# Substitutions in a minibinder against cytochrome c oxidase subunit VIb

Target, eukaryotic cytochrome c oxidase subunit VIb: MGWFSPSDDKTATKPTSADSIAPNRSQRVRCWEARDALFKCLDANSIIDSMKDKDLVTEKCGKEDVEFRKKCVASWVDYFKKRRVMEYKKEQMLKGLAKEGAVKMDVPLPPPKA

Starting minibinder, 94 residues: QKQSPRQLKEAYLFDLKNAAKTLASVLRKASPSNAKLAIKKKTKYMELYNEASNNPNMVVTEEQLEQAEQSQEEVMEIVQDIEEEAEEQEAQQQ

The two are predicted to dock like this:
Amino acid sequence: MGWFSPSDDKTATKPTSADSIAPNRSQRVRCWEARDALFKCLDANSIIDSMKDKDLVTEKCGKEDVEFRKKCVASWVDYFKKRRVMEYKKEQMLKGLAKEGAVKMDVPLPPPKA
Amino acid sequence: QKQSPRQLKEAYLFDLKNAAKTLASVLRKASPSNAKLAIKKKTKYMELYNEASNNPNMVVTEEQLEQAEQSQEEVMEIVQDIEEEAEEQEAQQQ
Repeated sequence: MGWFSPSDDKTATKPTSADSIAPNRSQRVRCWEARDALFKCLDANSIIDSMKDKDLVTEKCGKEDVEFRKKCVASWVDYFKKRRVMEYKKEQMLKGLAKEGAVKMDVPLPPPKA
Repeated sequence: QKQSPRQLKEAYLFDLKNAAKTLASVLRKASPSNAKLAIKKKTKYMELYNEASNNPNMVVTEEQLEQAEQSQEEVMEIVQDIEEEAEEQEAQQQ
């Protein structure tokens, strides 16, 4: 219900500059800011999979998690939490390949350009 | 940060695969116009994935990897449009 009502706003009715900013774009920015705040807190507490460590998330980053779930639609919340895990897995994969690349005879077929 | 050609290629493949999987996961919710866009993007990412995956001699450049990383943001915008339309439709049908 509150999405019709600008009475509870935090600069929502007057975006900083323009009449051209759609409400959906402003909501995306607030969602992304809340995501970043949560993920910064998760980083500080060494939490990778926030969906598995729910009690720890509530204890250490509960305010950030509530705000994130409030500012973003539920499917985005689910997506970003899963994407964080996938990015961690990508980093682990690349670290494994770097160890292989440190073995002698790492010969890339074409030389790098420039 | 300097990555080997193998690291660049595996990161590229990883990003394209995840972009395509994400678009596939929301297709059932999409309006016809958003579904058409999502299918077009998914098809493009799959084509790039298959091209690199099927050619062991193909070298992925840092520019290509940056484009694959940018595709994650493109996918997010499409997903958001699809989810917002689905939320709006659900609210009207109550």

The site on the target was mostly helical. Binder helix 1 lay along a largely nonpolar stretch formed by target M86, K90, M93, L94 and L97. Binder helix 3 met an aromatic patch of target W76, Y79 and F80, bordered by the positive charges of target R28 and R83.

All structures and effects on binding are estimates from a computational model, and none was measured. Each step was compared with the baseline, the best design up to that point. Substitutions always refer to the binder.

## Helix 1 and the nonpolar stretch

When Q7E was introduced, the predicted complex with the target was weaker. Binder Q7 had donated a hydrogen bond to the backbone of target L94 and rested against L94, L97 and A98. The variant could not be placed reliably on the target. Glutamate has nearly the shape of glutamine, so the likely cost lay in exchanging a neutral amide for a charge beside nonpolar residues.

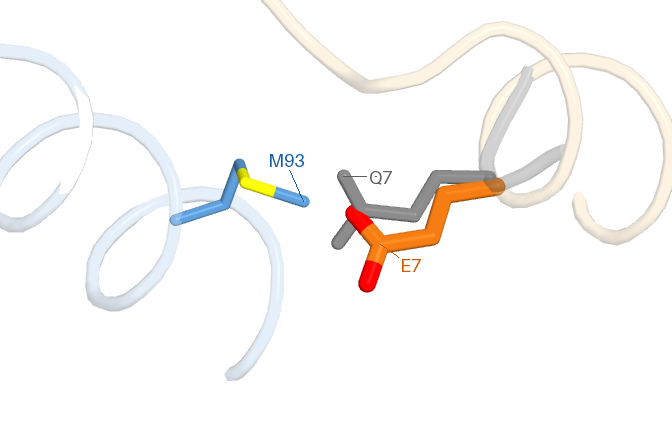
Q7E near target M93, with the old binder laid onto the new pose, the old side chain gray, the new one orange and the target residue blue. In every panel, a dashed line is a polar contact in that particular model; the text goes by what most predictions agree on, which may be fewer bonds.

Checked in silico, F14D looked like a downgrade. The ring of binder F14 had lain against target M86, K90 and M93, and without it the binding arrangement became uncertain. Methionines and the hydrocarbon stem of a lysine suit an aromatic ring, and a short, charged aspartate probably could not cover them.

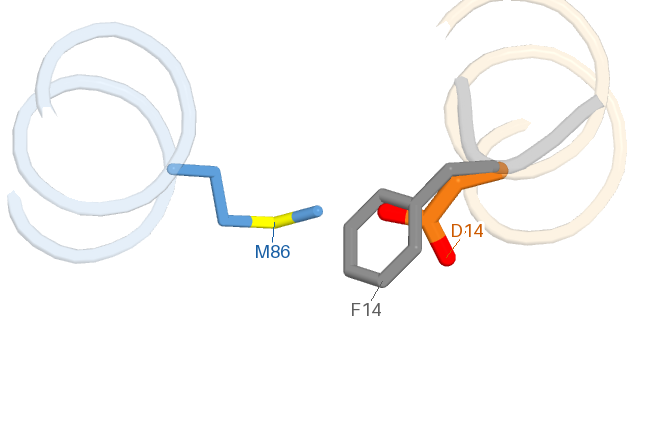
F14D and target M86, with the old binder laid onto the new pose.

## Contacts along helices 3 and 1

For the variant with E83R and E84R, the computed verdict was an impaired binder. Binder E83 and E84 had formed hydrogen bonds with target S75 and N24, respectively, whereas the arginines had no dependable placement. Reversing both charges may have set this end of helix 3 against the positive charge of target R28.

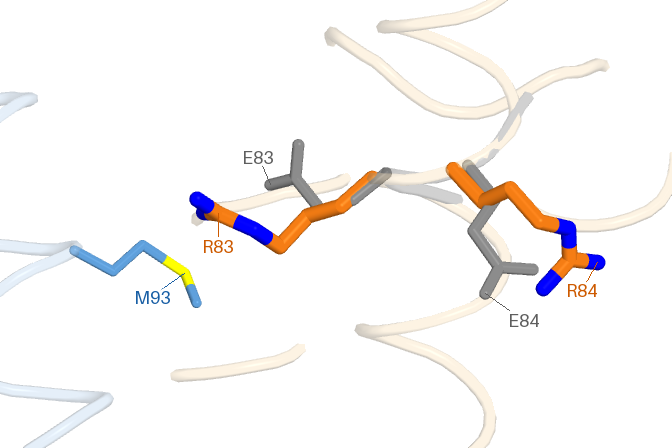
E83R and E84R with target M93, the old binder superimposed on the new pose.

When A11Y and T22D were introduced together, the modelled complex was weaker. Binder A11 had sat against target L94, and binder T22 against target Y79. The variant gave no trustworthy structure of the complex. Tyrosine may have crowded a space suited to alanine, or aspartate may have been a poor neighbour for the aromatic ring.

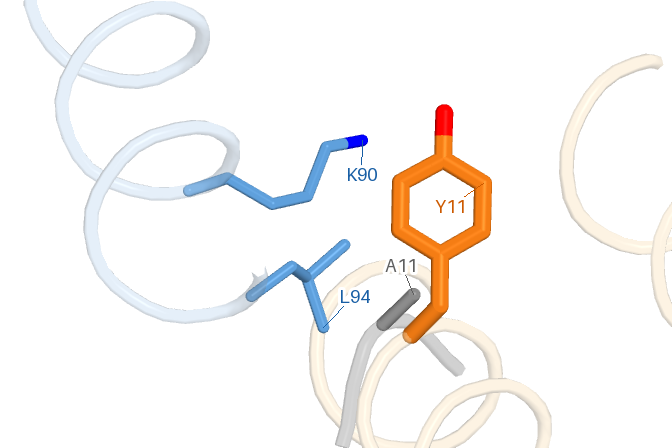
A11Y with target K90 and L94.

In silico, the pairing of T22I and Q72N appeared to be a downgrade. Binder T22 had contacted target Y79, while binder Q72 had only grazed Y79 and R83. The model no longer positioned the binder with confidence. Isoleucine would ordinarily suit an aromatic neighbour, so the contacts did not explain the loss.

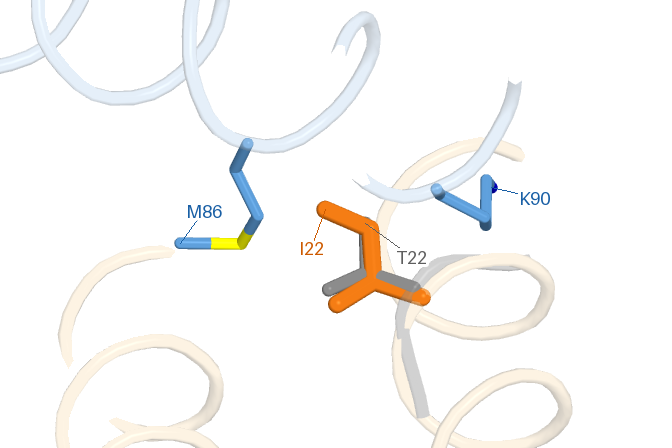
T22I with target M86 and K90, the old binder laid onto the new pose.

The variant carrying D15A and D81Y was predicted to be an impaired binder. Binder D15 had formed a salt bridge with target K90, and binder D81 another with target R28. Neither replacement could pair with a positive charge, which plausibly explains why no well-defined complex emerged, although their separate costs were unknown.

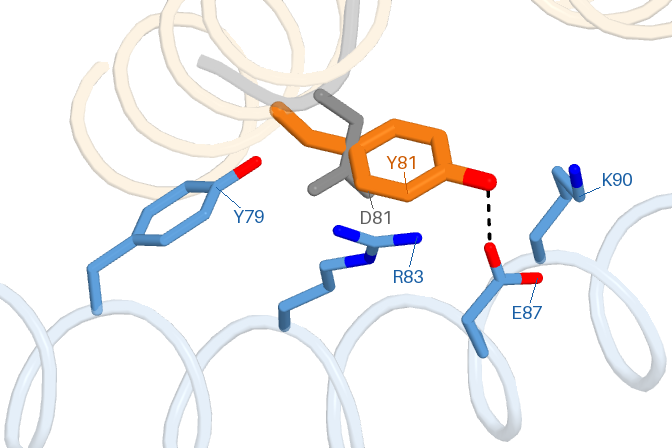
D81Y with target Y79, R83, E87 and K90, the old binder overlaid on the new pose.

With R6Y, the computed complex was weaker. Binder R6 had made only glancing contact with target L97 and E100, yet the variant's position on the target was uncertain. Lost attraction to E100 was a possible cause, but such light contacts offered little explanation.

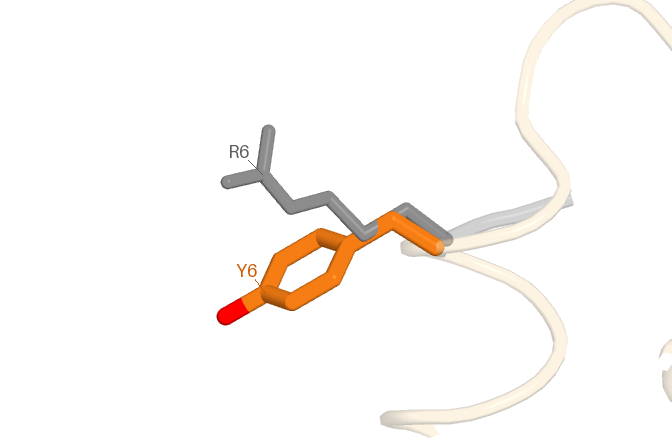
R6Y, with the old binder laid onto the new pose and no target residue close enough to draw.

## The aromatic patch and the neighbouring methionines

Checked in silico, S4A with Q80I looked like a wash. Binder position 4, in a loop, had no stable contact with the target before or after. Binder I80 leaned on target W76 as the glutamine had, and binder M76 gained a contact with target W32. These changes brought no evident net benefit, and the pair was not kept.

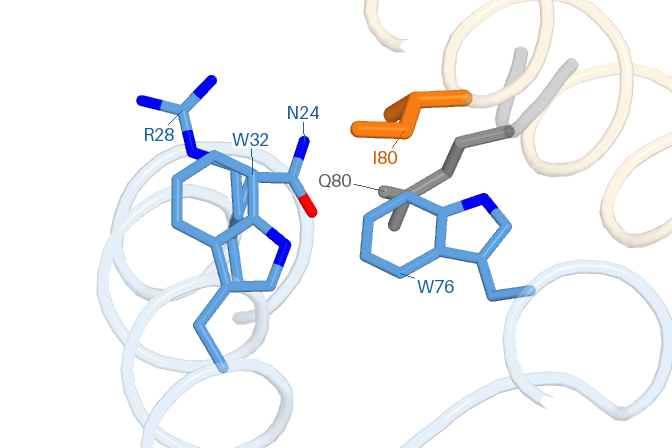
Q80I with target N24, R28, W32 and W76.

For T22M alone, the prediction was an impaired binder. The contact between binder T22 and target Y79 gave way to an unresolved binding mode. Methionine is longer and more flexible than threonine, and the result suggested that added nonpolar bulk did not suit this position.

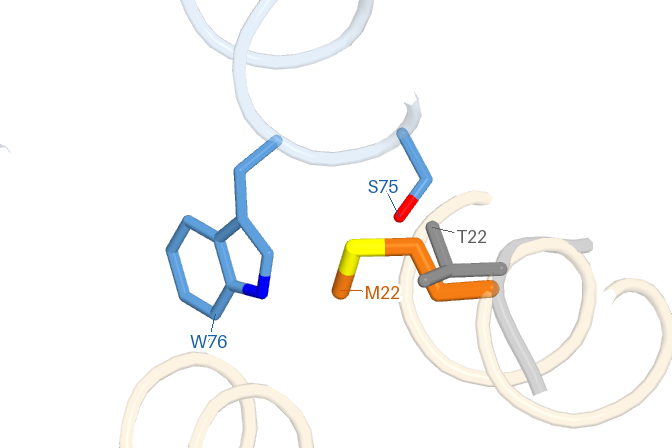
T22M with target S75 and W76, the old binder superimposed on the new pose.

When F14I was introduced, the complex was predicted to be weaker. Binder F14 had spanned target M86, K90 and M93, and the isoleucine variant could not be docked with any certainty. Taken with F14D, this implied that nonpolar character was insufficient and that the reach or flat face of the ring mattered.

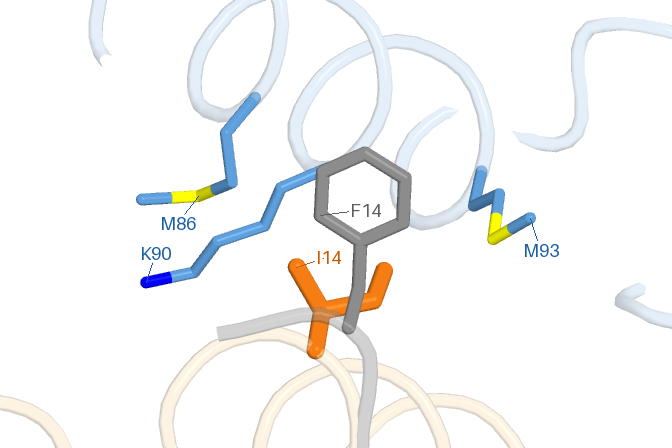
F14I with target M86, K90 and M93.

In the computation, Q3L with M76I looked like an upgrade. Binder Q3 had brushed target L94, and L3 made no lasting contact. Binder M76 had rested on target W76, Y79 and F80, whereas I76 met Y79 and R83 as the binder shifted. Its place in the interface made position 76 the likelier source of the gain, though the step did not isolate it. Both substitutions entered the baseline.

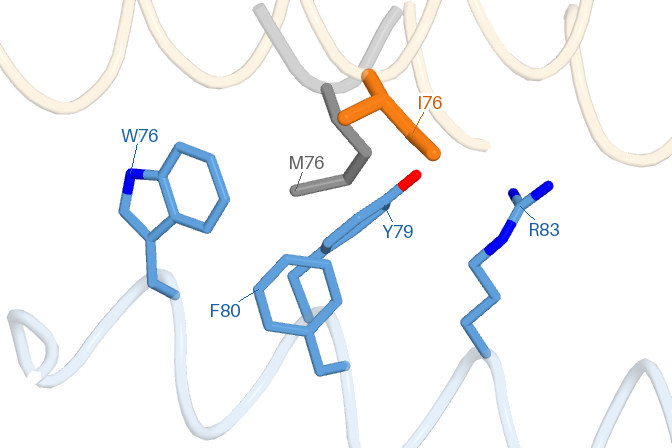
M76I with target W76, Y79, F80 and R83.

## The outer contacts of both helices

The modelled verdict on Q7V with E83N was a severely impaired binder. In the baseline, binder Q7 still bonded to the backbone of target L94, and binder E83 lay against target S75. The variant had no reliable pose. A valine side chain cannot form that hydrogen bond, and asparagine removed a negative charge from helix 3, so either could have contributed.

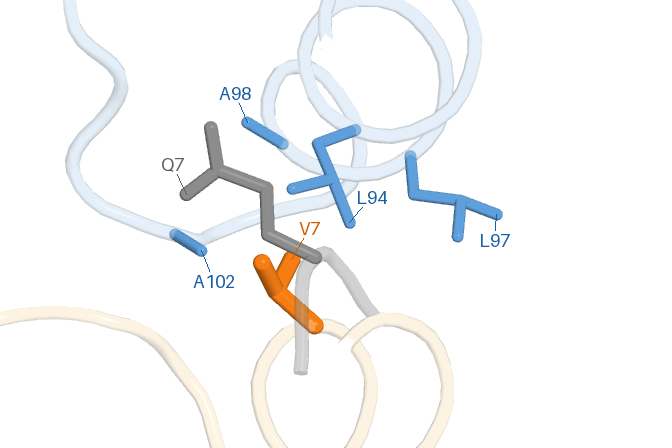
Q7V with target L94, L97, A98 and A102.

When Q7A and T22M were combined, the predicted complex was weaker. Binder A7 lacked the backbone hydrogen bond and only skimmed target L94 and L97, while binder M22 kept the contact with target Y79. The binder moved, losing the contact of its A11 with target L94 and a hydrogen bond from its Q80 to target R28. Because T22M had been unfavorable alone, the loss could not be assigned wholly to Q7A.

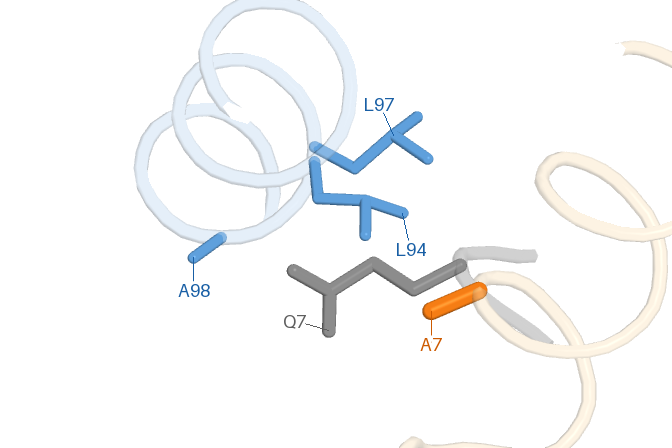
Q7A with target L94, L97 and A98.

Checked in silico, E10D with E84K looked like a major downgrade. Binder E10 had lain along target M93 and L97, and binder E84 had touched target N24 and formed a salt bridge with R28. No credible placement remained. Aspartate may have been too short for the nonpolar contacts, and lysine would be expected to repel R28.

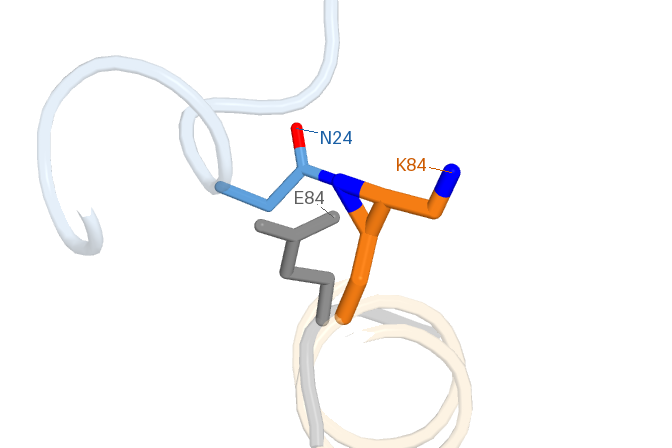
E84K and target N24, with the old binder laid onto the new pose.

## Around target M86, W76 and L94

For the variant with N18Q and Q80M, the computed verdict was an improved binder. Binder N18 had scarcely reached target M86, whereas the longer Q18 settled against it. At binder position 80, methionine gave up the hydrogen bond to target R28, stayed in contact with R28 and W76, and reached target F80 in a shifted pose. A flexible nonpolar chain plausibly suited the aromatic patch, but either substitution may have helped. Both were carried forward.

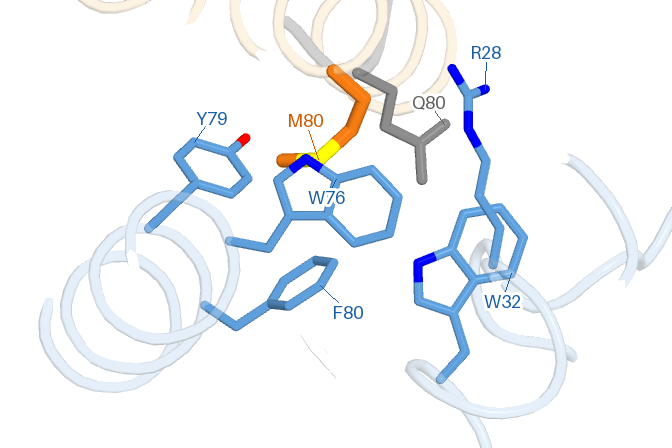
Q80M with target R28, W32, W76, Y79 and F80.

When Q7E and Q18E were introduced, the modelled complex was much weaker. The pose shifted, and binder E18 lost steady contact with target M86. Binder E7 touched target M93, L94 and L97 and was still modelled with a hydrogen bond to the L94 backbone, although a charged glutamate side chain cannot donate one. The probable cost was placing negative charges along a largely nonpolar surface.

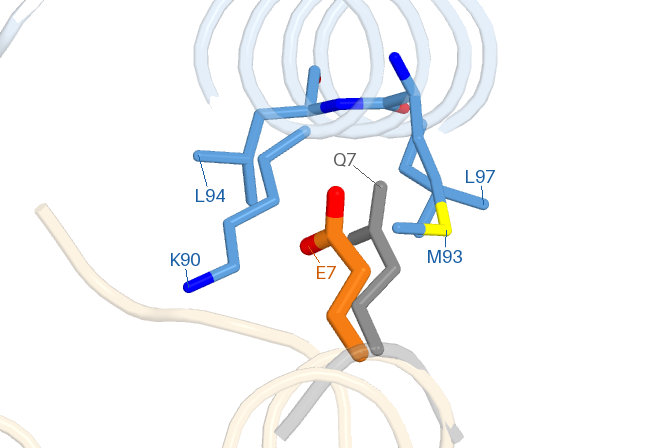
Q7E with target K90, M93, L94 and L97, the old binder overlaid on the new pose.

## Around target Y79 and R83

In silico, I76D looked like a large upgrade. Binder I76 had by now been lying against target Y79, F80 and R83. Aspartate kept those contacts and added a hydrogen bond to Y79 and a salt bridge with R83. Nearby, binder E77 gained contact with target W32 and binder V79 with target Y79, although binder D15 came close to the like charge of target E87.

A position that had held only nonpolar residues thus appeared better served by a carboxylate, presumably because the tyrosine hydroxyl and the arginine offered it polar partners. Made alone, this substitution accounted for the gain, and it joined the baseline.

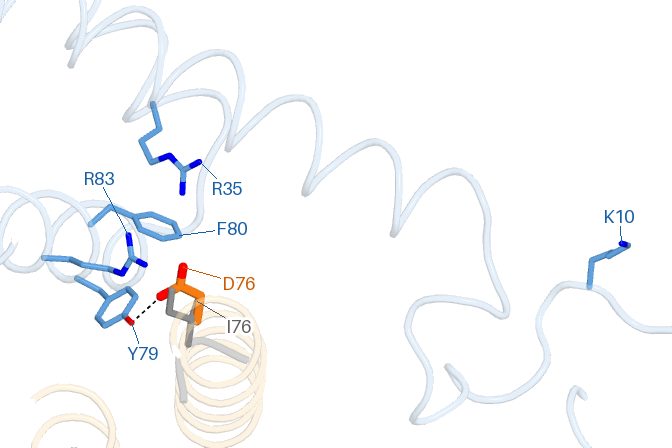
I76D with target K10, R35, Y79, F80 and R83.

The variant with E10I and D76Y was predicted to be a greatly impaired binder. Binder I10 preserved the contacts with target M93 and L97. Binder Y76 touched only target Y79, without the hydrogen bond or the salt bridge. Binder E77 also left target W32, and binder M80 lost its contact with target F80 and its backbone hydrogen bond to target W76. These losses pointed to D76Y, though a cost from E10I could not be excluded.

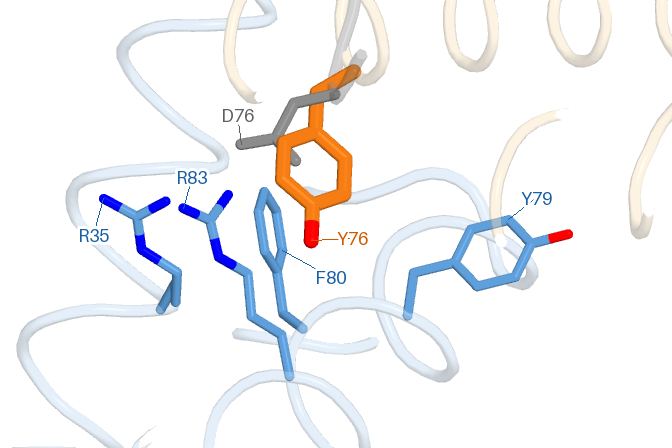
D76Y with target R35, Y79, F80 and R83.

When Q18N and Q72E were introduced, the predicted complex was about as tight as the baseline. Binder N18 retreated to a faint contact with target M86. Binder Q72 had grazed target R83, whereas E72 sat near the like charge of target E87. Binder F14 gained contact with target K89, and binder D76 lost its close packing against R83. The tolerated return to asparagine hinted that Q80M had mattered more than N18Q earlier. The pair was not kept.

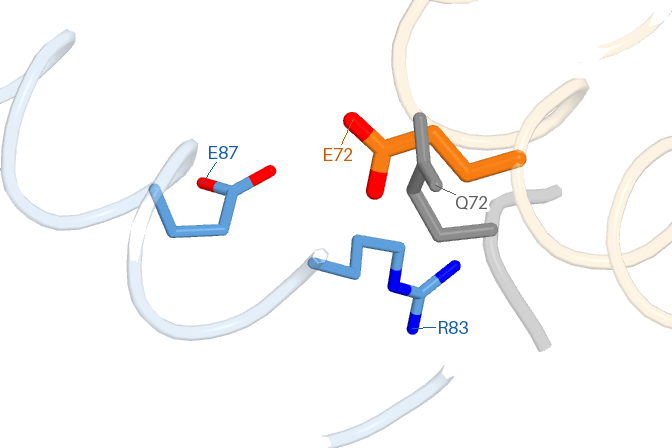
Q72E with target R83 and E87.

## The whole interface

The best design carried Q3L, N18Q, M76D and Q80M relative to the start. It was predicted to be a far better binder, and its interface was modelled with confidence.

Best design: QKLSPRQLKEAYLFDLKQAAKTLASVLRKASPSNAKLAIKKKTKYMELYNEASNNPNMVVTEEQLEQAEQSQEEVDEIVMDIEEEAEEQEAQQQ

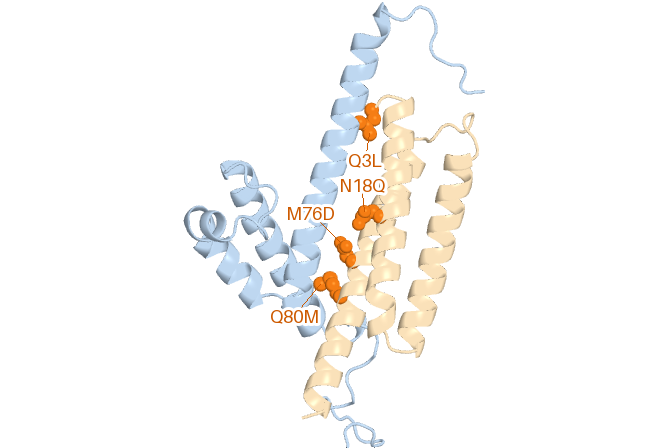
The final complex, with the target pale blue, the binder pale orange and the side chains that differ from the start as orange spheres.

On binder helix 1, the predictions favored a neutral glutamine at position 7 to bond with the backbone of target L94, and phenylalanine at 14 to cover target M86, K90 and M93. Threonine at 22, beside target Y79, and arginine at 6, which paired with target E100 in the best design, were also preferred. Support for keeping binder E10, a small A11 and the salt bridge from D15 to target K90 came only from paired substitutions. Position 18 appeared to accept either neutral amide.

On binder helix 3, the clearest preference was for aspartate at 76, engaging target Y79 and R83. With less direct evidence, the predictions favored methionine at 80 against target W32, W76 and F80, and an acidic surface in which binder E77, D81 and E84 paired with target R28.

The predictions argued against a negative charge at binder position 7, loss of the ring at 14, tyrosine at 6 and methionine at 22. Paired substitutions further suggested avoiding a bulky aromatic residue at 76 and positive charges at 83 and 84.